Student: What is the target, and where does the binder sit?

Tutor: It is cytochrome b-c1 complex subunit 7 from the house dust mite Dermatophagoides pteronyssinus. The site is its N-terminal tail and the largely hydrophobic helical stretch that follows. All structures and binding effects here are predicted by computation, not measured.

Student: The target sequence is: MVHLTKTLRFINNPGFRKFYYGLQGYNKYGLYYDDFYDYTDPAHLEAVRRLPPDLYDQHTYRVIRASQLEITKQFLPKEQWPSYEEDMDKGRFLTPYLDEVMKEKKEKEEWVNFLSKD

The starting design, an 86-residue minibinder, is: SPEDEEHAERAAMAREFQEALVDLNRQLEAAGAMSRETVRMHRERLRIAREFLDAAENPEGREENLEAAIRILLPTFRFFMRILNQ

Predicted structure:
């Protein structure tokens, strides 16, 4: 308990996490954390399939807007940049669905392993 | 000014970040999680980052110096997190 606790506490501190969020800079393009899902991972693809249509459409809009900004070498006006707090809330729109997919995958693997023993 | 206050806040956090990475390098060394060569390399990188942080206190080039420090700190941080998550 003694050797890593202080450093891990610092890294998990909301002040540091907000600082780190600002360094990544993707909010300047109006993107959220979950807009960067791994499209090569079947679990992420399944999670995206489960998204309500309005959340998927909003994601698509943000990606198209960000692409246009990047091409023109512009950022959103600063007052439109998602805050850290907004990203931690609305920006985690895929996470509940991915968690569900991963739980189902783990349960299926456990049943397959159990059945194959005997 | 607002710009001066924003820079000072960013620089102070970057300094705390550098100090945390120095401590983490020592702890990973003590745990045997990295070769002596890797430990020495990151120690030198963190020392150089501190020099940029110190230089960022000078108004001349302060943003460039702070950015230079951050460019060193982020890859070292990501490397250490990869080790901790193994």
């Amino acid at each position: 308990m003694v050797h890593l606790t202080k450093t891990l506490r610092f890294i998990n501190n909301p002040g540091f996490r907000k600082f780190y969020y600002g360094l990544q800079g993707y909010n300047k393009y109006g993107l959220y954390y979950d807009d960067f899902y791994d499209y090569t991972d079947p679990a992420h693809l399944e999670a995206v399939r489960r998204l309500p249509p309005d959340l998927y459409d909003q994601h698509t809009y943000r990606v198209i807007r960000a692409s246009q900004l990047e091409i023109t070498k512009q950022f959103l006006p600063k007052e439109q940049w998602p805050s850290y707090e907004e990203d931690m809330d609305k920006g985690r729109f895929l996470t509940p669905y991915l968690d569900e997919v991963m739980k189902e995958k783990k349960e299926k693997e456990e049943w397959v392993n159990f059945l194959s023993k005997d | 000014s607002p710009e001066d206050e924003e820079h000072a806040e960013r620089a102070a956090m970057a300094r705390e970040f550098q100090e945390a990475l120095v401590d983490l390098n020592r702890q990973l060394e003590a745990a045997g999680a990295m070769s002596r060569e890797t430990v020495r390399m990151h120690r030198e990188r963190l020392r150089i980052a501190r020099e940029f942080l110190d230089a960022a206190e000078n108004p001349e080039g302060r943003e460039e110096n702070l950015e230079a420090a951050i460019r060193i700190l982020l890859p070292t941080f990501r490397f250490f997190m990869r080790i901790l998550n193994q």

In binder helix 1, Ala20 rests against target Phe10. What does A20V do?

Tutor: It outperforms the start in silico and becomes the current lead. Val20 keeps target Phe10 and also reaches Thr7, although binder Leu24 loses that threonine. The larger nonpolar side chain probably fills space that alanine leaves open.

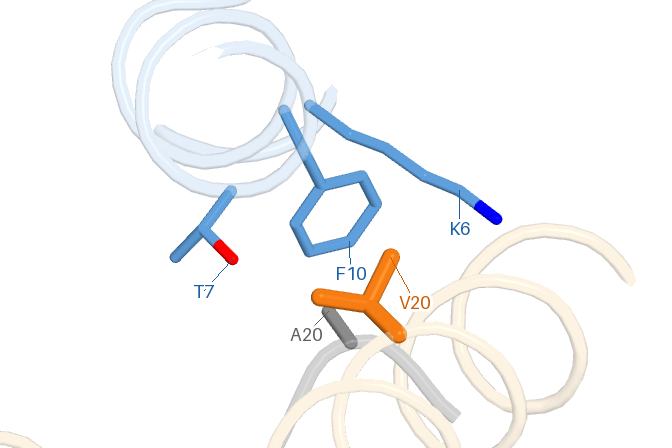
A20V near target Lys6, Thr7 and Phe10, with the old side chain gray, the new one orange and target residues blue. The close-ups each come from a single predicted structure, whose polar contacts are dashed; the text goes by what most predictions agree on, which may be fewer bonds.

Student: What about E16Q, Q27R and I83V? Binder Glu16 touches target Phe10, Gln27 meets target Val2 and His3 and hydrogen-bonds to the His3 backbone, and Ile83 has no steady contact.

Tutor: This design roughly ties with the current lead, which stays. Gln16 still touches Phe10, and Val83 remains uninvolved. Arg27 keeps the hydrogen bond but loses the packing and brings its positive charge near target Lys6. New contacts elsewhere may offset that.

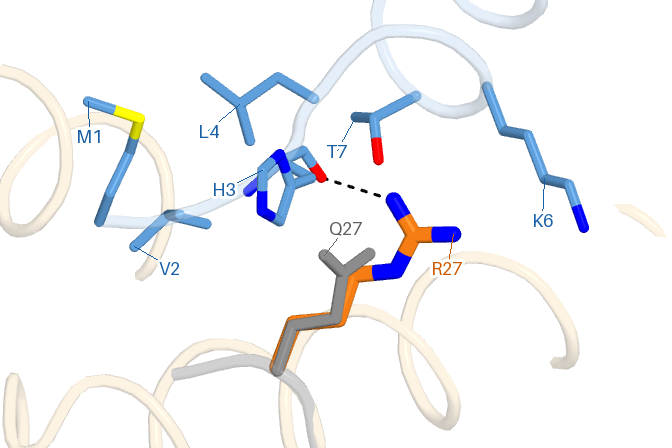
Q27R beside target Val2, His3 and Lys6.

Student: And A31V with M81Y? Binder Ala31 grazes target Met1 and Val2, while Met81, in helix 3, lies against target Ile11.

Tutor: The pair underperforms in silico. Val31 settles against Met1 and Val2, but Tyr81 finds no steady partner. A rigid ring may fit poorly where flexible methionine reaches Ile11, though neither mutation is tested alone.

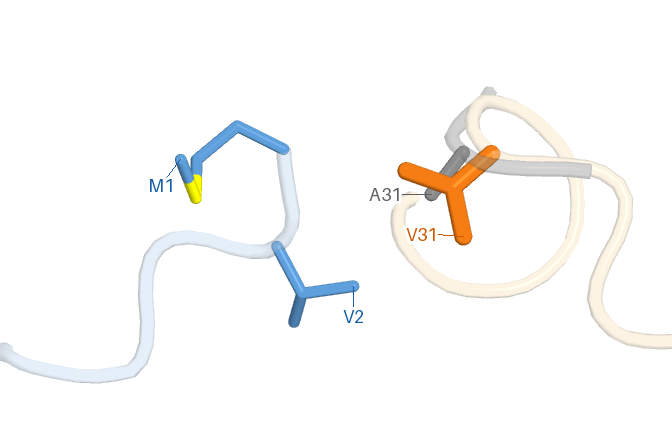
A31V beside target Met1 and Val2.

Student: Binder Met13 touches target Phe10, Gly15, Phe16 and Phe19, and Leu24 brushes target Val2, Leu4 and Thr7. How do M13N and L24T fare?

Tutor: They underperform the current lead in silico. Thr24 gains a hydrogen bond to Thr7, but Asn13 retains only Phe19. A short polar amide likely suits this aromatic cluster poorly.

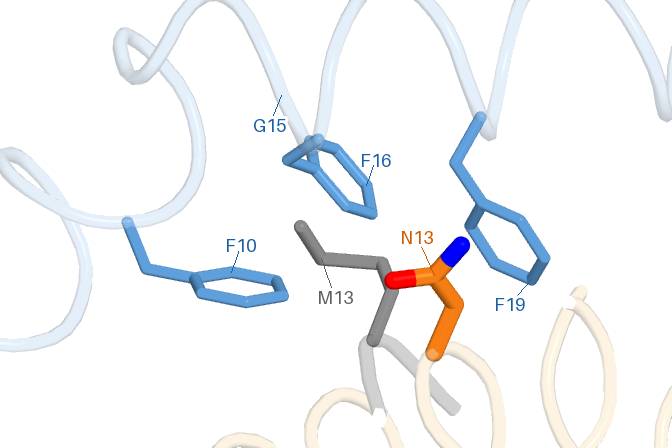
M13N among target Phe10, Gly15, Phe16 and Phe19.

Student: What of M13L, at that same cluster, with L28V, where binder Leu28 skims target Val2?

Tutor: That design underperforms by a wide margin in silico. Val28 still only skims Val2, while Leu13 keeps just Phe19. Contacts also shift elsewhere: binder Glu6 gains a salt bridge to target Lys78, but binder Phe77 leaves target Tyr20. Since leucine is also nonpolar, methionine's long, unbranched shape may be what matters.

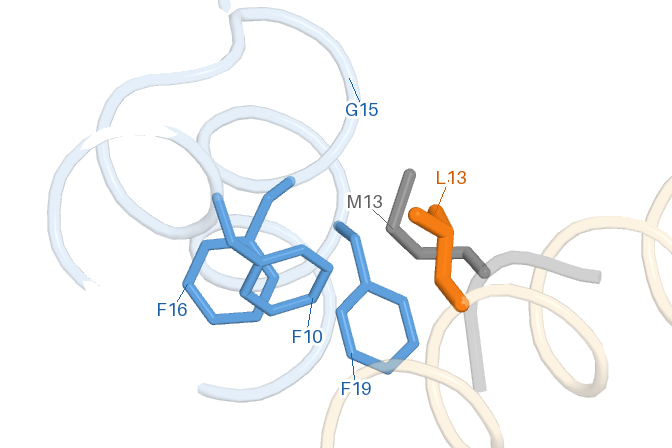
M13L among target Phe10, Gly15, Phe16 and Phe19.

Student: In helix 3, binder Leu74 contacts target Tyr20 and Leu23, and Arg78 hardly reaches target Tyr20 and Gln24. What happens with L74K and R78Q?

Tutor: The design slightly outperforms in silico, so both mutations join A20V in the current lead. Lys74 stays against Tyr20 but loses Leu23, and Gln78 hydrogen-bonds to Tyr20. That bond may supply the small gain, as tyrosine offers a polar hydroxyl as well as a ring.

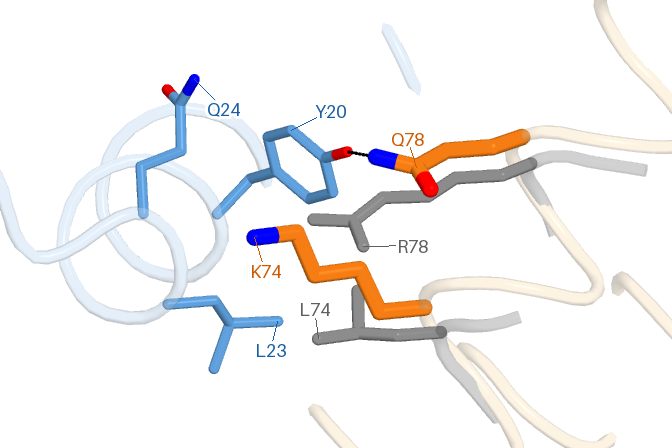
L74K and R78Q with target Tyr20, Leu23 and Gln24.

Student: How about R10L, L28V and F77K? Binder Arg10 lightly touches target Phe19 and Leu23, Leu28 skims target Val2, and Phe77 sits against target Ile11 and Tyr20.

Tutor: In silico, this underperforms severely. The binder cannot be placed with confidence, so no new contacts can be trusted. Putting a charge on a hydrophobic patch at position 77 is a plausible cause, but the other mutations may contribute.

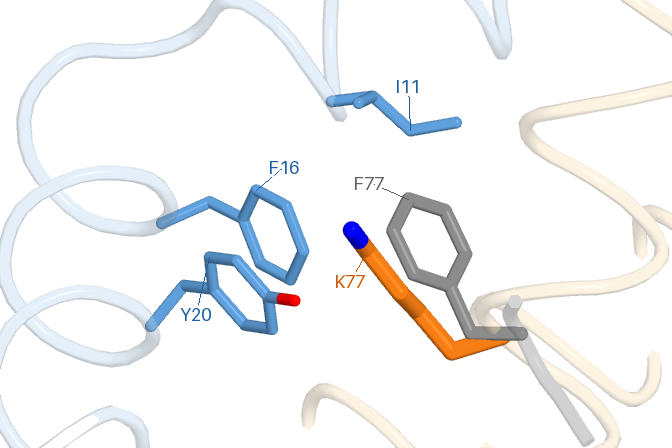
F77K with target Ile11, Phe16 and Tyr20.

Student: Binder Glu16 and Val20 both touch target Phe10, and Lys74 touches target Tyr20. What do E16R, V20A and K74L give?

Tutor: A design that underperforms in silico. Arg16 and Ala20 still meet Phe10, and Leu74 regains target Leu23, but binder Gln27 loses target Val2 and its hydrogen bond to His3. Giving up valine probably hurts, since A20V helps on its own.

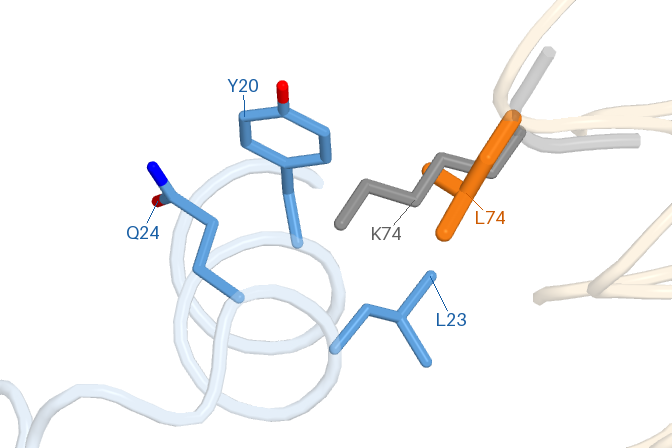
K74L beside target Tyr20, Leu23 and Gln24.

Student: And E29D with I70G? Binder Glu29 has no steady target contact, while Ile70 leans on target Leu23.

Tutor: Together they greatly underperform in silico, leaving no reliable binding arrangement. Aspartate and glycine both favor helices less than the residues they replace, so the combination might unsettle the binder. The contacts cannot assign the loss to either one.

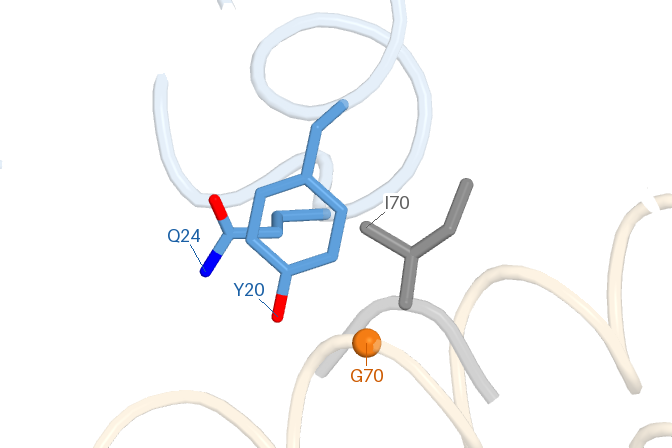
I70G, with the old binder laid onto the new pose and target Tyr20 and Gln24 drawn.

Student: What about A31M, F77W and L84W? Binder Ala31 grazes target Met1 and Val2, Phe77 spans target Ile11 and Tyr20, and Leu84 meets target Leu4.

Tutor: This design underperforms heavily in silico, and its position on the target is uncertain. Every mutation adds bulk, so crowding is a reasonable guess.

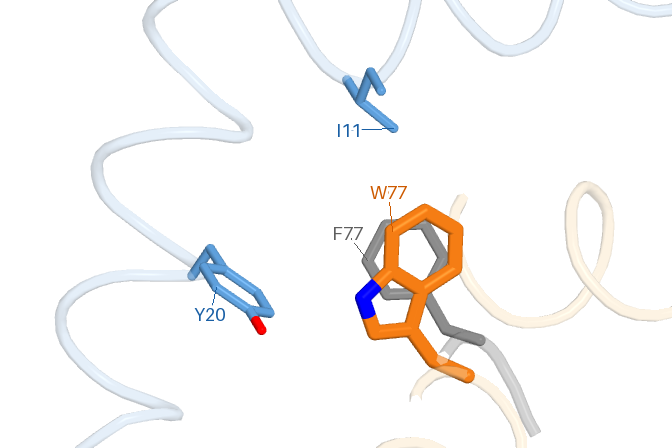
F77W with target Ile11 and Tyr20.

Student: What does F77I do alone, replacing the binder ring that touches target Ile11 and Tyr20?

Tutor: It sharply underperforms the current lead in silico. Ile77 holds Tyr20 but loses Ile11, and binder Leu84 leaves target Leu4. Binder Phe17 picks up Ile11, evidently without compensating. This isolates position 77 and suggests that hydrophobicity alone is insufficient: the phenyl ring's reach and flat shape seem to matter.

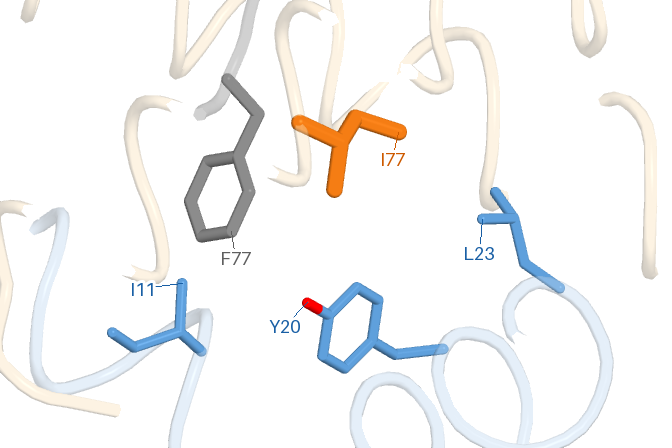
F77I with target Ile11, Tyr20 and Leu23.

Student: Binder Glu16 lies against target Phe10, and Val22 has no steady partner on the target. How do E16Q and V22I compare?

Tutor: They underperform in silico. Gln16 keeps Phe10, Ile22 stays out of the interface, and contacts are added elsewhere, including binder Leu24 with target Thr7. The contacts don't explain this decline.

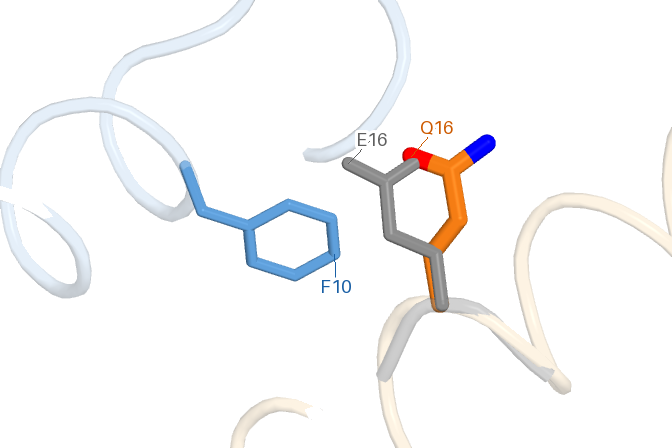
E16Q beside target Phe10.

Student: And I48A with K74L? Binder Ile48, in helix 2, makes no steady target contact, and Lys74 rests on target Tyr20.

Tutor: The result is about level in silico, so the current lead is unchanged. Ala48 is likewise uninvolved, and Leu74 touches target Tyr20 and Leu23. Apparently either leucine or the hydrocarbon part of lysine can cover that tyrosine.

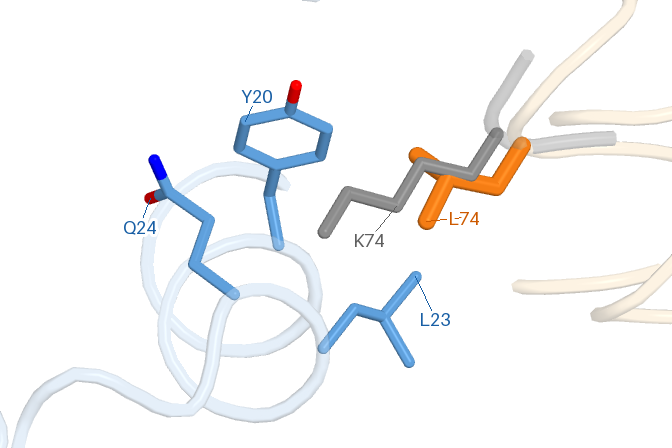
K74L with target Tyr20, Leu23 and Gln24.

Student: Binder Glu16, Ile70 and Lys74 touch target Phe10, Leu23 and Tyr20, respectively. What comes of E16Q, I70L and K74L?

Tutor: This roughly matches the current lead in silico and is not carried forward. Gln16 keeps Phe10, Leu70 adds target Phe19, and Leu74 adds Leu23, while binder Ala14 loses Phe19. Extra hydrophobic contact at this end of the site seems to bring little.

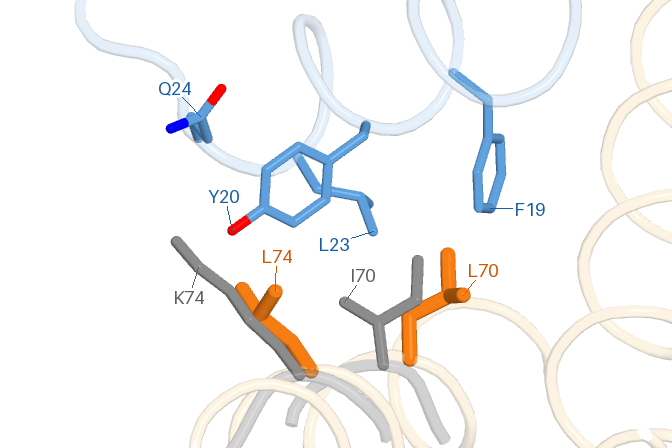
K74L and I70L with target Phe19, Tyr20, Leu23 and Gln24.

Student: What about M13F, F17Y and Q78V? Binder Met13 and Phe17 share target Phe10, Phe16 and Phe19, Met13 also meets target Gly15, and Gln78 hydrogen-bonds to target Tyr20.

Tutor: The design underperforms drastically in silico, with no dependable placement. An added ring and hydroxyl may overcrowd the aromatic cluster, and valine's side chain cannot make the hydrogen bond. These effects cannot be separated here.

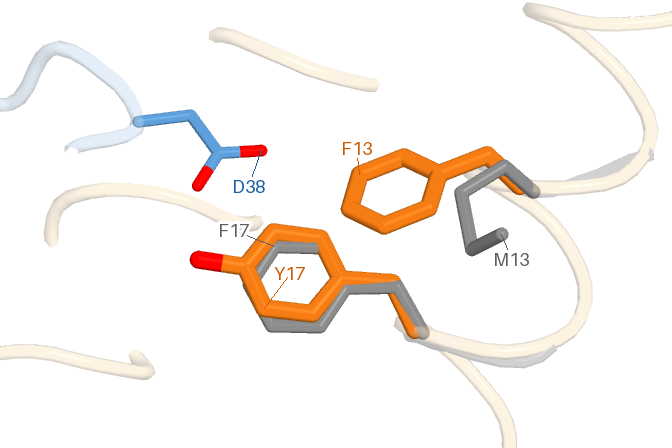
M13F and F17Y, with the old binder laid onto the new pose and target Asp38 drawn.

Student: And E16Q, Q18L and I70G? Binder Glu16 touches target Phe10, Gln18 has no steady contact, and Ile70 leans on target Leu23.

Tutor: This design outperforms in silico and becomes the current lead. Gln16 keeps Phe10, Leu18 makes no steady contact, and Gly70 scarcely reaches Leu23. Binder Lys74 now extends to target Leu23 and Gln24, and binder Val20 meets target Thr7. Removing isoleucine may let Lys74 settle closer, while Leu18 may stabilize helix 1. None can be credited alone, and both E16Q and I70G also appear in designs that underperform.

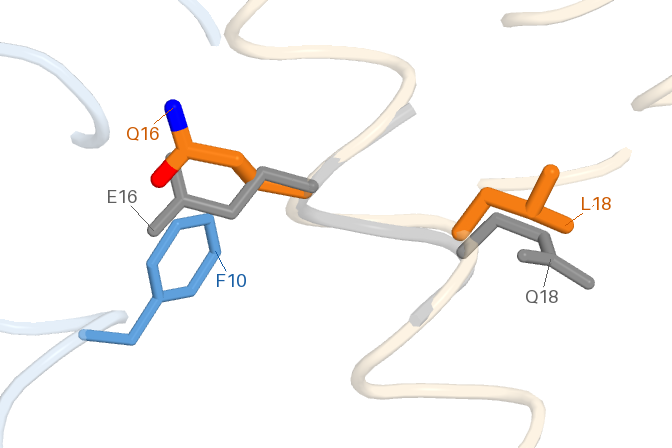
E16Q and Q18L with target Phe10.

Student: Which design is best overall?

Tutor: That one, carrying E16Q, Q18L, A20V, I70G, L74K and R78Q. It far outperforms the start in silico, and its interface is predicted with moderate confidence. Its sequence is: SPEDEEHAERAAMARQFLEVLVDLNRQLEAAGAMSRETVRMHRERLRIAREFLDAAENPEGREENLEAAGRILKPTFQFFMRILNQ

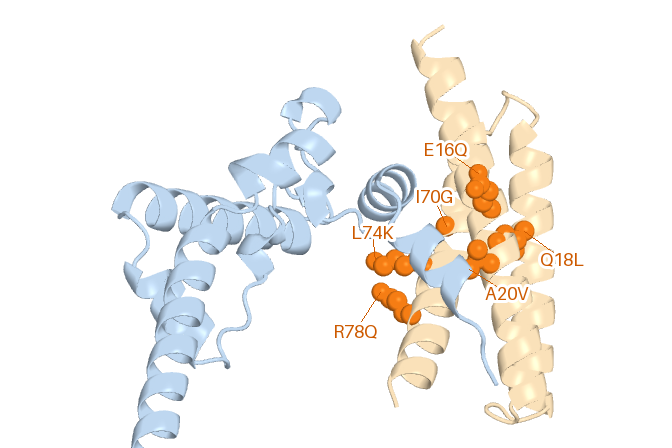
The whole final complex, with the target pale blue, the binder pale orange and side chains that differ from the start as orange spheres.

Student: So what does this target want from a binder?

Tutor: The predictions favor closely fitted nonpolar side chains. On binder helix 1, flexible Met13 and aromatic Phe17 cover target Phe10, Phe16 and Phe19, with small Ala14 beside Phe19. Valine suits position 20 better than alanine, against target Thr7 and Phe10. On helix 3, Phe77 bridges target Ile11 and Tyr20, and Leu84 meets target Val2 and Leu4.

Around that core, they favor neutral Gln27 on the binder, hydrogen-bonding to the backbone of target His3, and a side chain with a hydrocarbon stretch at position 74, such as lysine, against target Tyr20. Glutamine at binder position 78 may help, though its hydrogen bond is not among the final design's steady contacts. The best choice at position 70 appears to depend on the accompanying mutations.

The clearest thing to avoid is replacing binder Phe77. The predictions also disfavor shorter, branched or aromatic substitutes for Met13, and tyrosine for Met81, although that evidence comes from combined mutations.